A serine in a short loop of the target, (3S)-malyl-CoA thioesterase from Rhodobacterales, offered both its hydroxyl and its backbone for hydrogen bonding. Nearby strands and a proline-bearing loop completed the site for a 79-residue minibinder. All structures and binding effects here were computed, and none was tested experimentally.

Target sequence: MTRQPPASRSDYRSFYPVQTRWQDNDQYGHINNVTYLEYMDTVVCQWQIEQGMDMSGESAVRYLTVESGCRYHAEARFPDALTAGLRLGKLGNSSLRFEIGLFREGEDTACVEGHFVLVAVDPDSVPTPVPDRERALLETILA

Starting binder: SKRREILRIILDFIERAKKSGSGDIDEDDKYAHMLLFALVFKENGLDELEKKVEELAKEFEDDPSVYDDLVEFLEEELQ

Structure prediction before any mutation:
Amino acid sequence: MTRQPPASRSDYRSFYPVQTRWQDNDQYGHINNVTYLEYMDTVVCQWQIEQGMDMSGESAVRYLTVESGCRYHAEARFPDALTAGLRLGKLGNSSLRFEIGLFREGEDTACVEGHFVLVAVDPDSVPTPVPDRERALLETILA
Amino acid sequence: SKRREILRIILDFIERAKKSGSGDIDEDDKYAHMLLFALVFKENGLDELEKKVEELAKEFEDDPSVYDDLVEFLEEELQ
Repeated sequence: MTRQPPASRSDYRSFYPVQTRWQDNDQYGHINNVTYLEYMDTVVCQWQIEQGMDMSGESAVRYLTVESGCRYHAEARFPDALTAGLRLGKLGNSSLRFEIGLFREGEDTACVEGHFVLVAVDPDSVPTPVPDRERALLETILA
Repeated sequence: SKRREILRIILDFIERAKKSGSGDIDEDDKYAHMLLFALVFKENGLDELEKKVEELAKEFEDDPSVYDDLVEFLEEELQ
């Protein structure tokens, strides 16, 4: 299968600044893979909080991450300025796929692309429909 | 047994989900649910079942019918 080119900024729906830190550089002077996932997870959480989604775990419905991953196209390092673009790539009855692109300042193509696959579950961890209100919010960033 | 209990829970979910829809699972849910099932098997120490689900999940993008193969496999494992 032919490798797809890196996504552009226009492929995403919401945008967040990402601050790199001195400690984010590994011994080779670049941000390591785990740190990129931390940035992306924070961006997803930030979007959810801004939408008023319940992040406390007190809701009858919560979201389990069943997959995460990244594809790396170019390296970044402290003190690079990064921007995260966020979109929803899939929205099923009980599942969803967040997709994130990280962009270096002045560049229109992603240096890192990531994703999280989530399943909406009830308190017993059984899949359950995404609630209507949350579905409507997720649809605002659906690609 | 724990193994049989977990298999029943998963198959019961699949059956209920089919009844609540048009008689089939939402296509956009199938892959994510396969990964959830693998996670459940892993957390309960059912490594061979986890591995089988993961093998089928890797094929899903190219052949979504592997979901039905998974359901058949799980039914056979319960008997």

Every replacement was made in the binder, and each variant was built on and compared with the best design so far.

## Variant 1

Arg16 to Met was paired with Leu35 to Glu. Arg16, in helix 1, grazed target Val126, while Leu35, in helix 2, lay against target Val66 and Glu67. The predicted effect was to reduce binding sharply. Met16 made no lasting contact, Glu35 kept the leucine's neighbours, and binder Tyr31 lost its hydrogen bond to target Glu67. Repulsion between the glutamates may have contributed, though neither replacement was isolated.

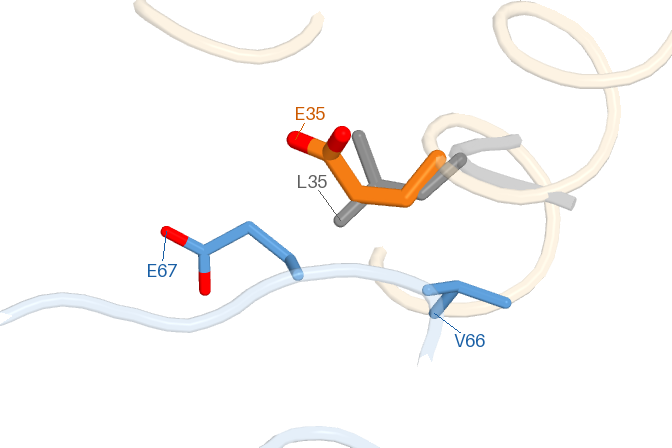
Leu35 to Glu beside target Val66 and Glu67, with the old side chain gray, the new one orange and target residues blue. In every panel, a dashed line is a polar contact in that particular model; the description keeps to bonds found in a majority of the models.

## Variant 2

Asp29 to Gln changed a helix 2 residue that nestled against target Gly92, Asn93 and Ser94. It hydrogen-bonded to the target backbone from Asn93 through Ser95, and to the hydroxyls of Ser94 and Ser95. According to the model, this likely diminished binding greatly. No reliable binding pose emerged, perhaps because a longer, neutral amide could not reproduce that network.

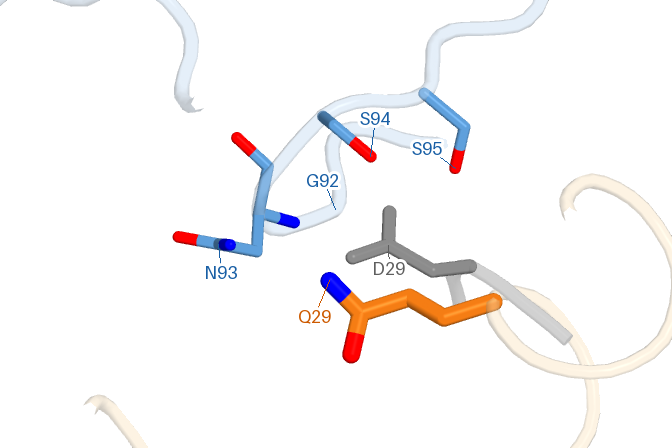
Asp29 to Gln beside target Gly92 through Ser95.

## Variant 3

Asp29 to Thr put a branched alcohol against the same target loop. Predicted binding was severely impaired. The binder could not be placed with confidence. A hydroxyl was probably a poor substitute for a carboxylate, whose oxygens can accept several hydrogen bonds.

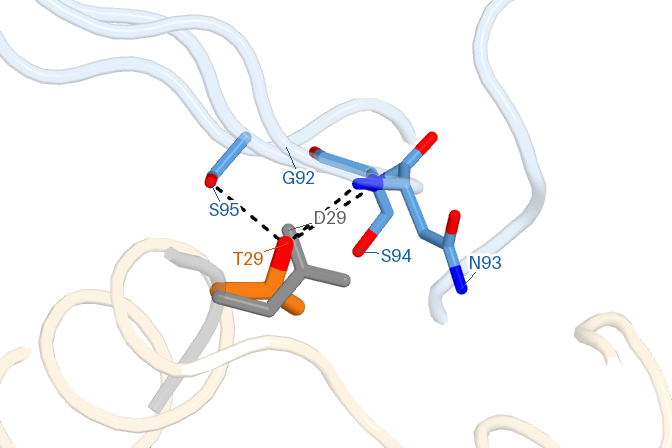
Asp29 to Thr with target Asn93, Ser94 and Ser95.

## Variant 4

Phe13 to Met, in helix 1, came with Tyr31 to Trp, in helix 2. Phe13 rested on target Pro127, and Tyr31 hydrogen-bonded to target Glu67. The modelled effect was to improve binding, and both replacements were carried forward. Met13 reached target Val126 as well as Pro127, while Trp31 gave up the hydrogen bond and lay against target Glu67 and Val117. Binder Asp28 gained contact with target Lys90, and binder Leu36 left target Val119. Flexible methionine may have fitted the nonpolar loop surface better, but this variant alone could not assign credit.

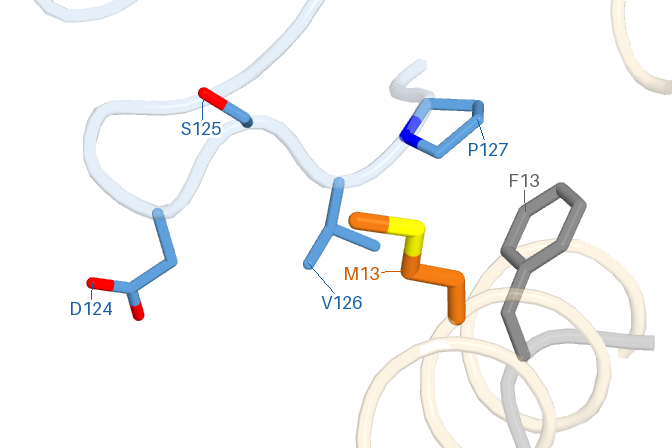
Phe13 to Met beside target Asp124 through Pro127.

## Variant 5

Leu36 to Ile and Leu39 to His both fell in helix 2. Leu36 touched target Val66 and Pro127, whereas Leu39 had no consistent target partner. The model suggested much weaker binding. The complex had no dependable arrangement, so contacts could not explain the loss.

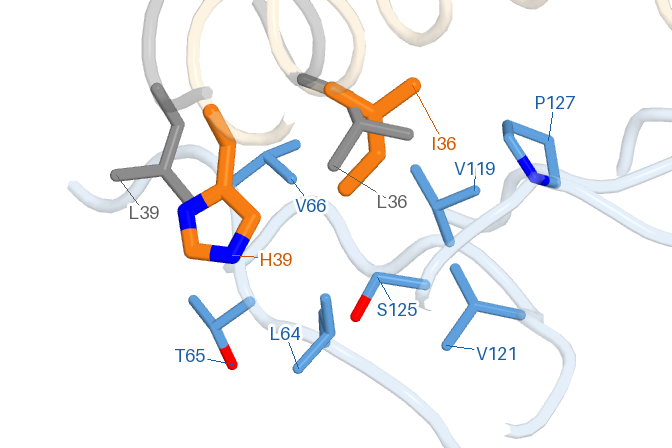
Leu36 to Ile and Leu39 to His near target Leu64, Val66, Val119 and Pro127.

## Variant 6

Met13 to His altered the contact with target Val126 and Pro127, and Asp29 to Asn altered the network around target Ser94. Computed binding was heavily impaired. No convincing pose remained. Asparagine keeps aspartate's size but loses its charge and swaps an acceptor for a donor, a plausible mismatch, although histidine could also have been responsible.

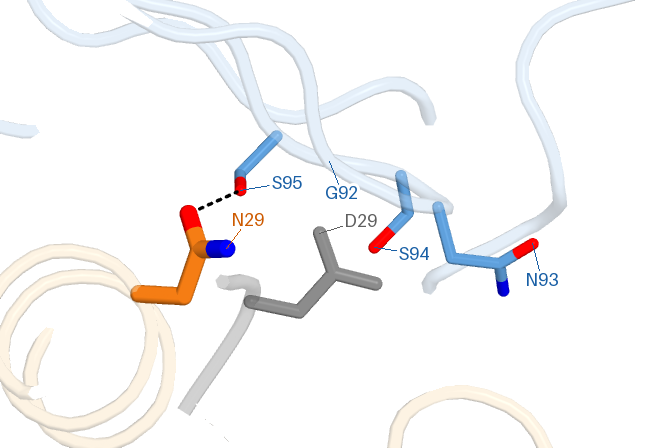
Asp29 to Asn against target Gly92 through Ser95.

## Variant 7

Arg16 to His replaced a side chain that, in the best design so far, formed a salt bridge with target Asp122 and leaned on target Val126. The predicted result was a large reduction in binding. His16 still touched Val126, but the salt bridge was gone. Shorter and mostly neutral, histidine probably lacked both the reach and the charge.

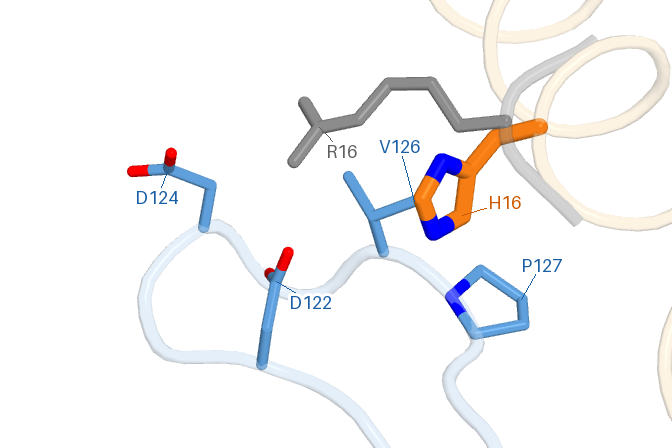
Arg16 to His near target Asp122 and Val126.

## Variant 8

Arg16 to Phe exchanged the same partner of target Asp122 and Val126 for a nonpolar ring. By the model's account, binding likely fell steeply. Phe16 covered target Val126 and Pro127, but the added nonpolar contact apparently could not repay the lost charge pairing.

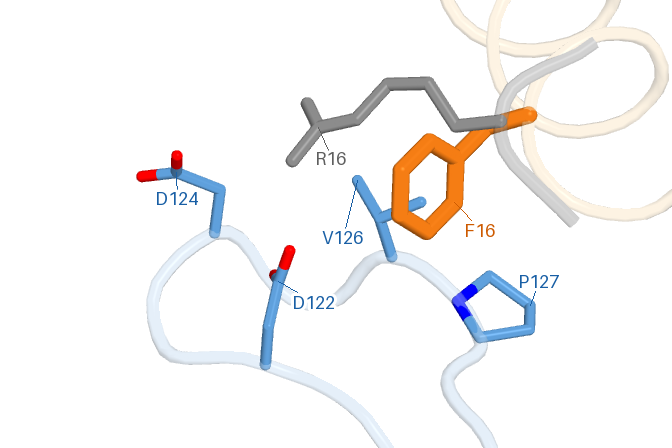
Arg16 to Phe with target Asp122, Val126 and Pro127.

## Variant 9

Leu36 to Ile, now alone, reshaped the side chain touching target Val66 and Pro127. Modelled binding was strongly impaired. Ile36 met target Leu64, Val66 and Val119 but left Pro127. Binder Asp28 gained a salt bridge with target Lys90 and lost its backbone hydrogen bond to target Ser95. Branching nearer the backbone may have shifted how the helix sat.

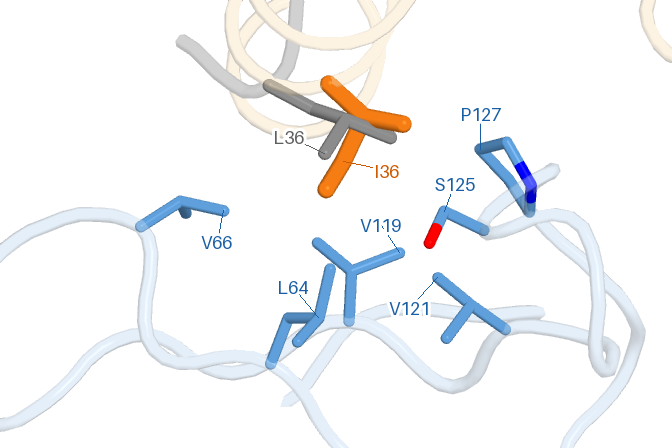
Leu36 to Ile among target Leu64, Val66, Val119 and Pro127.

## Variant 10

Asp29 to Glu lengthened the acid bonded to target Asn93, Ser94 and Ser95. The computed effect was to reduce binding drastically. The binder's position became uncertain. Since the charge was unchanged, the extra methylene probably misplaced the carboxylate.

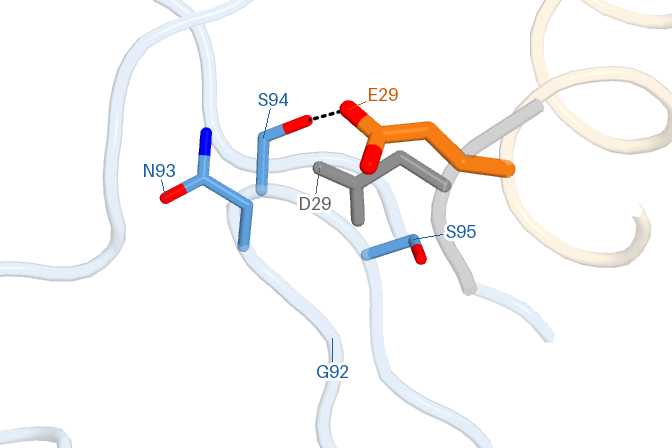
Asp29 to Glu beside target Gly92 through Ser95.

## Variant 11

Ala32 to Tyr enlarged a helix 2 residue that lightly brushed target Val66, Ser95, Val117 and Val119. The model indicated that binding likely diminished greatly. It found no trustworthy pose. Alanine's faint contacts may have marked a close approach with no room for a ring.

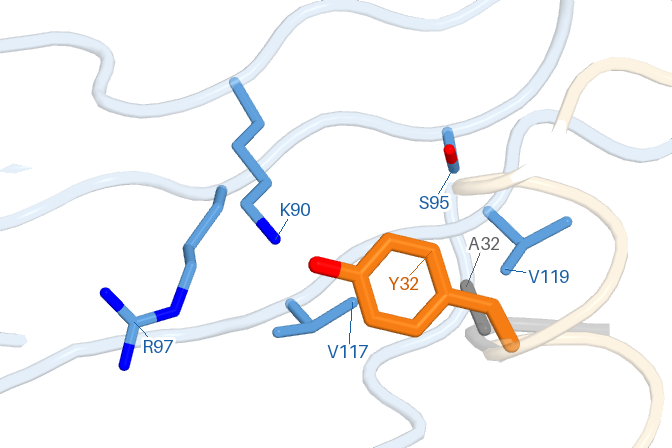
Ala32 to Tyr near target Ser95, Val117 and Val119.

## Variant 12

Asp29 to Glu and Leu36 to Phe enlarged the residues facing target Ser94 and target Val66 and Pro127, respectively. Predicted binding was badly impaired. No contacts could be assigned reliably. Glu29 had done similar harm alone, leaving phenylalanine's effect unknown.

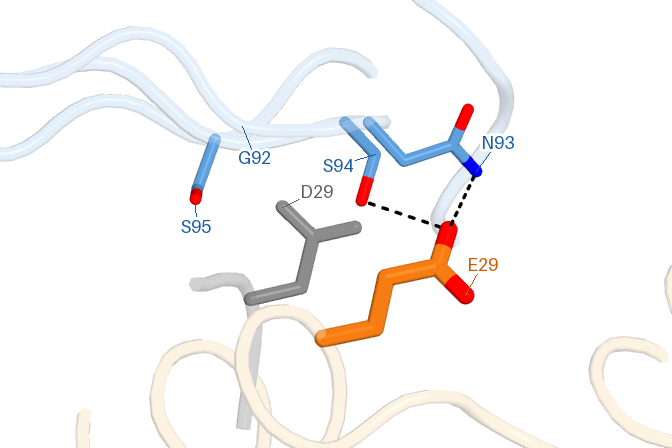
Asp29 to Glu with target Asn93, Ser94 and Ser95.

## Variant 13

Arg16 to Gln and Asp29 to Tyr replaced the charged partners of target Asp122 and Ser94, respectively. The expected effect was a major loss of binding. The model settled on no clear pose, plausibly because neither new side chain could recreate the original polar interactions.

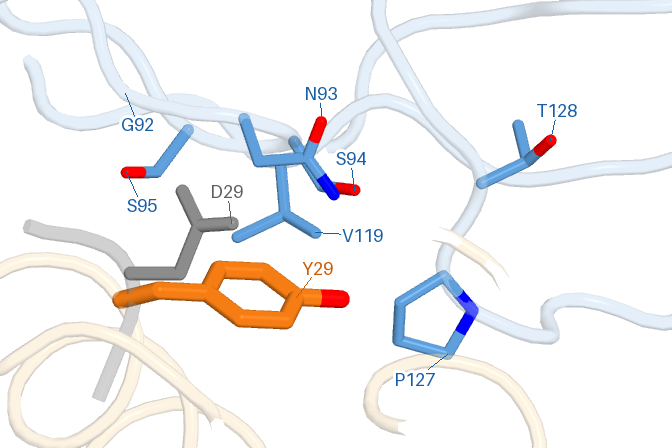
Asp29 to Tyr near target Gly92 through Ser95, Val119 and Pro127.

## Variant 14

Gly21 to Arg changed a loop residue that skimmed target Asn93, while Leu36 to Ile again changed the contact with target Val66 and Pro127. According to the model, binding likely weakened greatly. The docking was unresolved. Ile36 had been costly alone, so arginine could not be judged separately.

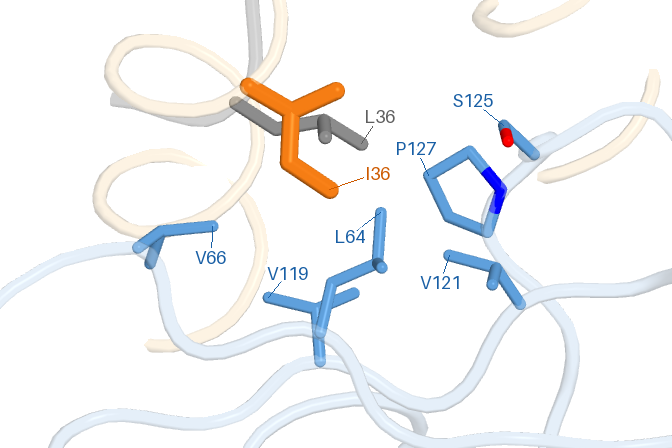
Leu36 to Ile beside target Val66, Val119 and Pro127.

## Variant 15

Met13 to Glu and Arg16 to Tyr changed the helix 1 face touching target Asp122, Val126 and Pro127. Computed binding was severely impaired. No firm pose emerged. Placing an acid on a nonpolar surface and removing the salt bridge could both have contributed.

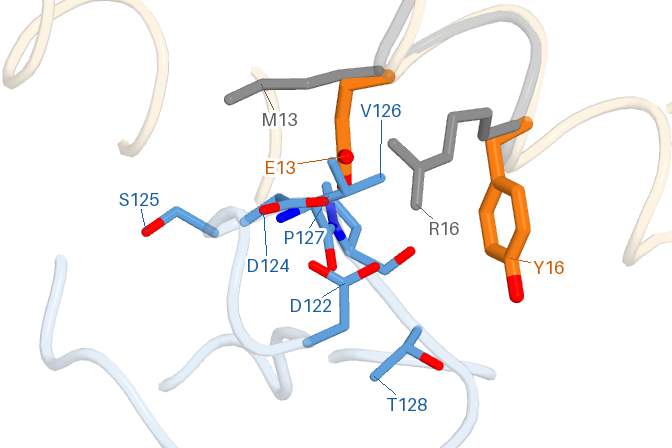
Met13 to Glu and Arg16 to Tyr, laid onto the earlier design's pose, near target Asp122, Val126 and Pro127.

## Variant 16

Ser20 to Thr, at a helix 1 contact with target Pro129, accompanied Asp29 to Tyr at the target's Ser94 loop. The predicted effect was to cut binding sharply. The binder's placement was unreliable. Earlier variants made the loss of Asp29 the likelier cause.

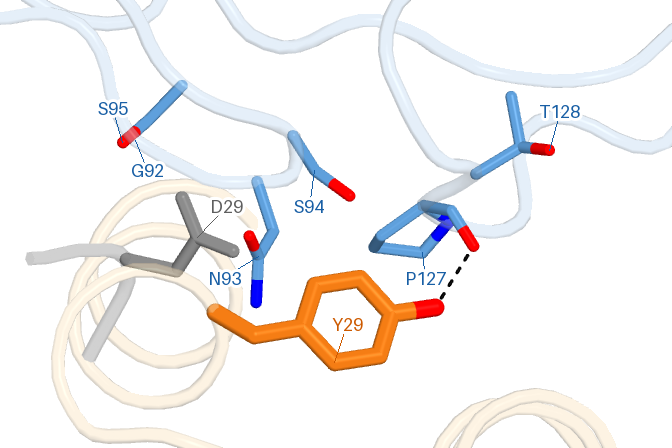
Asp29 to Tyr beside target Gly92 through Ser95, Pro127 and Thr128.

## Variant 17

Ser20 to Thr was combined with Leu35 to Asn. Ser20 touched target Pro129, and Leu35 touched target Val66 and Glu67. The model suggested essentially no effect on binding, and neither replacement was kept. Both new residues retained those partners, and binder His33 gained contact with target Val119. These positions seemed to tolerate neutral side chains of similar size.

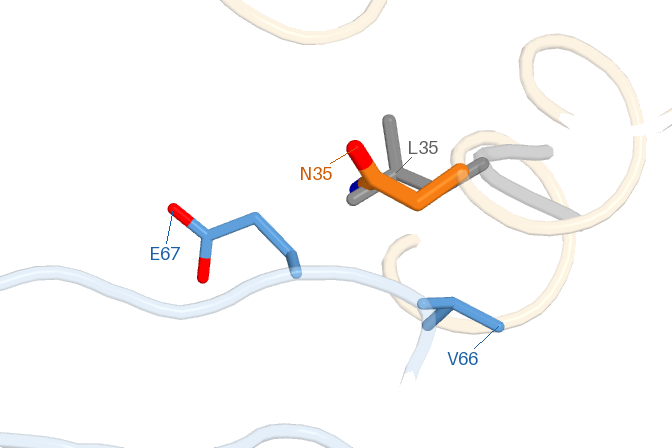
Leu35 to Asn against target Val66 and Glu67.

## Variant 18

Trp31 to Tyr restored the starting residue where tryptophan lay against target Glu67 and Val117. Predicted binding was improved, and this became the best design so far. Tyr31 left Val117 but regained the hydrogen bond to Glu67. A hydroxyl paired with that acid was apparently worth more than a larger ring.

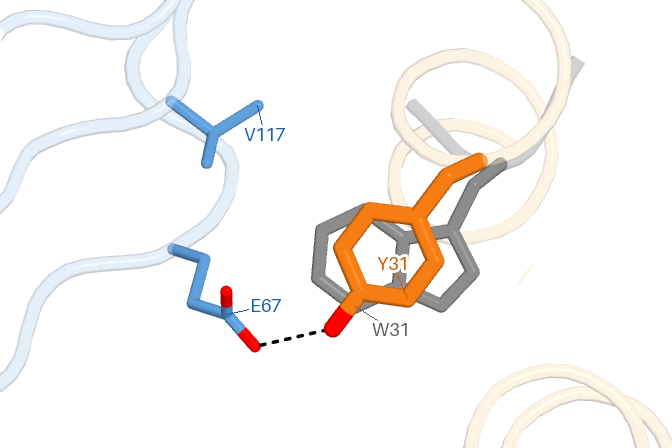
Trp31 to Tyr with target Glu67 and Val117.

## Variant 19

Asp29 to Glu, now alongside Tyr31, again extended the side chain bonded to target Asn93, Ser94 and Ser95. The modelled effect was to reduce binding greatly. This time a pose held: Glu29 still bonded to Asn93 and Ser94 but lost target Ser95 and Gly92. Binder Asp26 also lost its contacts with target Gly92 and Asn93, although binder Asp28 gained a salt bridge with target Lys90. The longer acid probably pushed the binder's loop away.

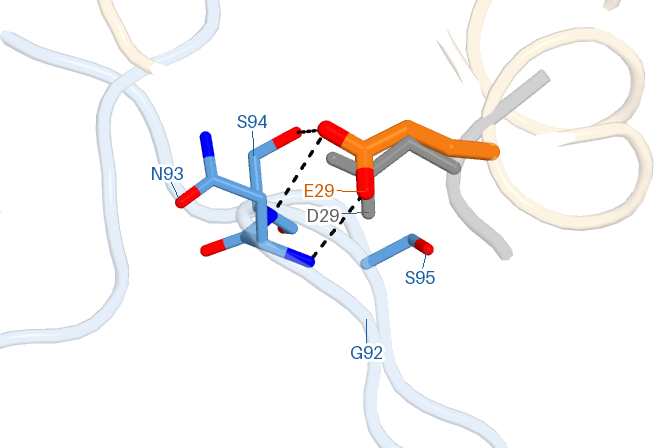
Asp29 to Glu facing target Gly92 through Ser95.

## The best design

The best design overall was variant 18: SKRREILRIILDMIERAKKSGSGDIDEDDKYAHMLLFALVFKENGLDELEKKVEELAKEFEDDPSVYDDLVEFLEEELQ

It differed from the start only by Phe13 to Met, yet was predicted to bind far better, which isolated methionine as the source of the gain.

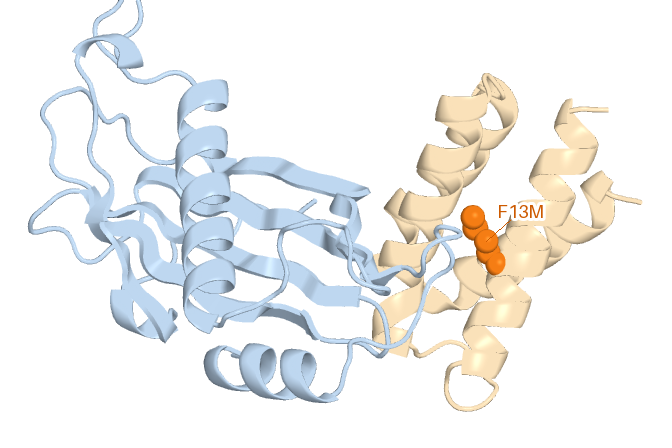
The final complex, with the target pale blue, the binder pale orange and the Phe13 to Met replacement as orange spheres.

## What the target wanted

The predictions favored a short carboxylate at binder position 29, bonded to the backbone and hydroxyls around target Ser94 and flanked by binder Asp26, Asp28 and His33. Every variant without Asp29 fared far worse, even when the charge was kept.

In helix 1, they favored flexible, nonpolar Met13 over target Val126 and Pro127, and long, positive Arg16 reaching target Asp122. In helix 2, they favored Tyr31 donating a hydrogen bond to target Glu67, small Ala32, and Leu36 spanning target Val66 and Pro127.

Binder positions 20 and 35 tolerated modest neutral replacements made together. The predictions argued against a bulky ring at 32, isoleucine at 36, losing the positive charge at 16 and, less certainly, acids at 13 or 35.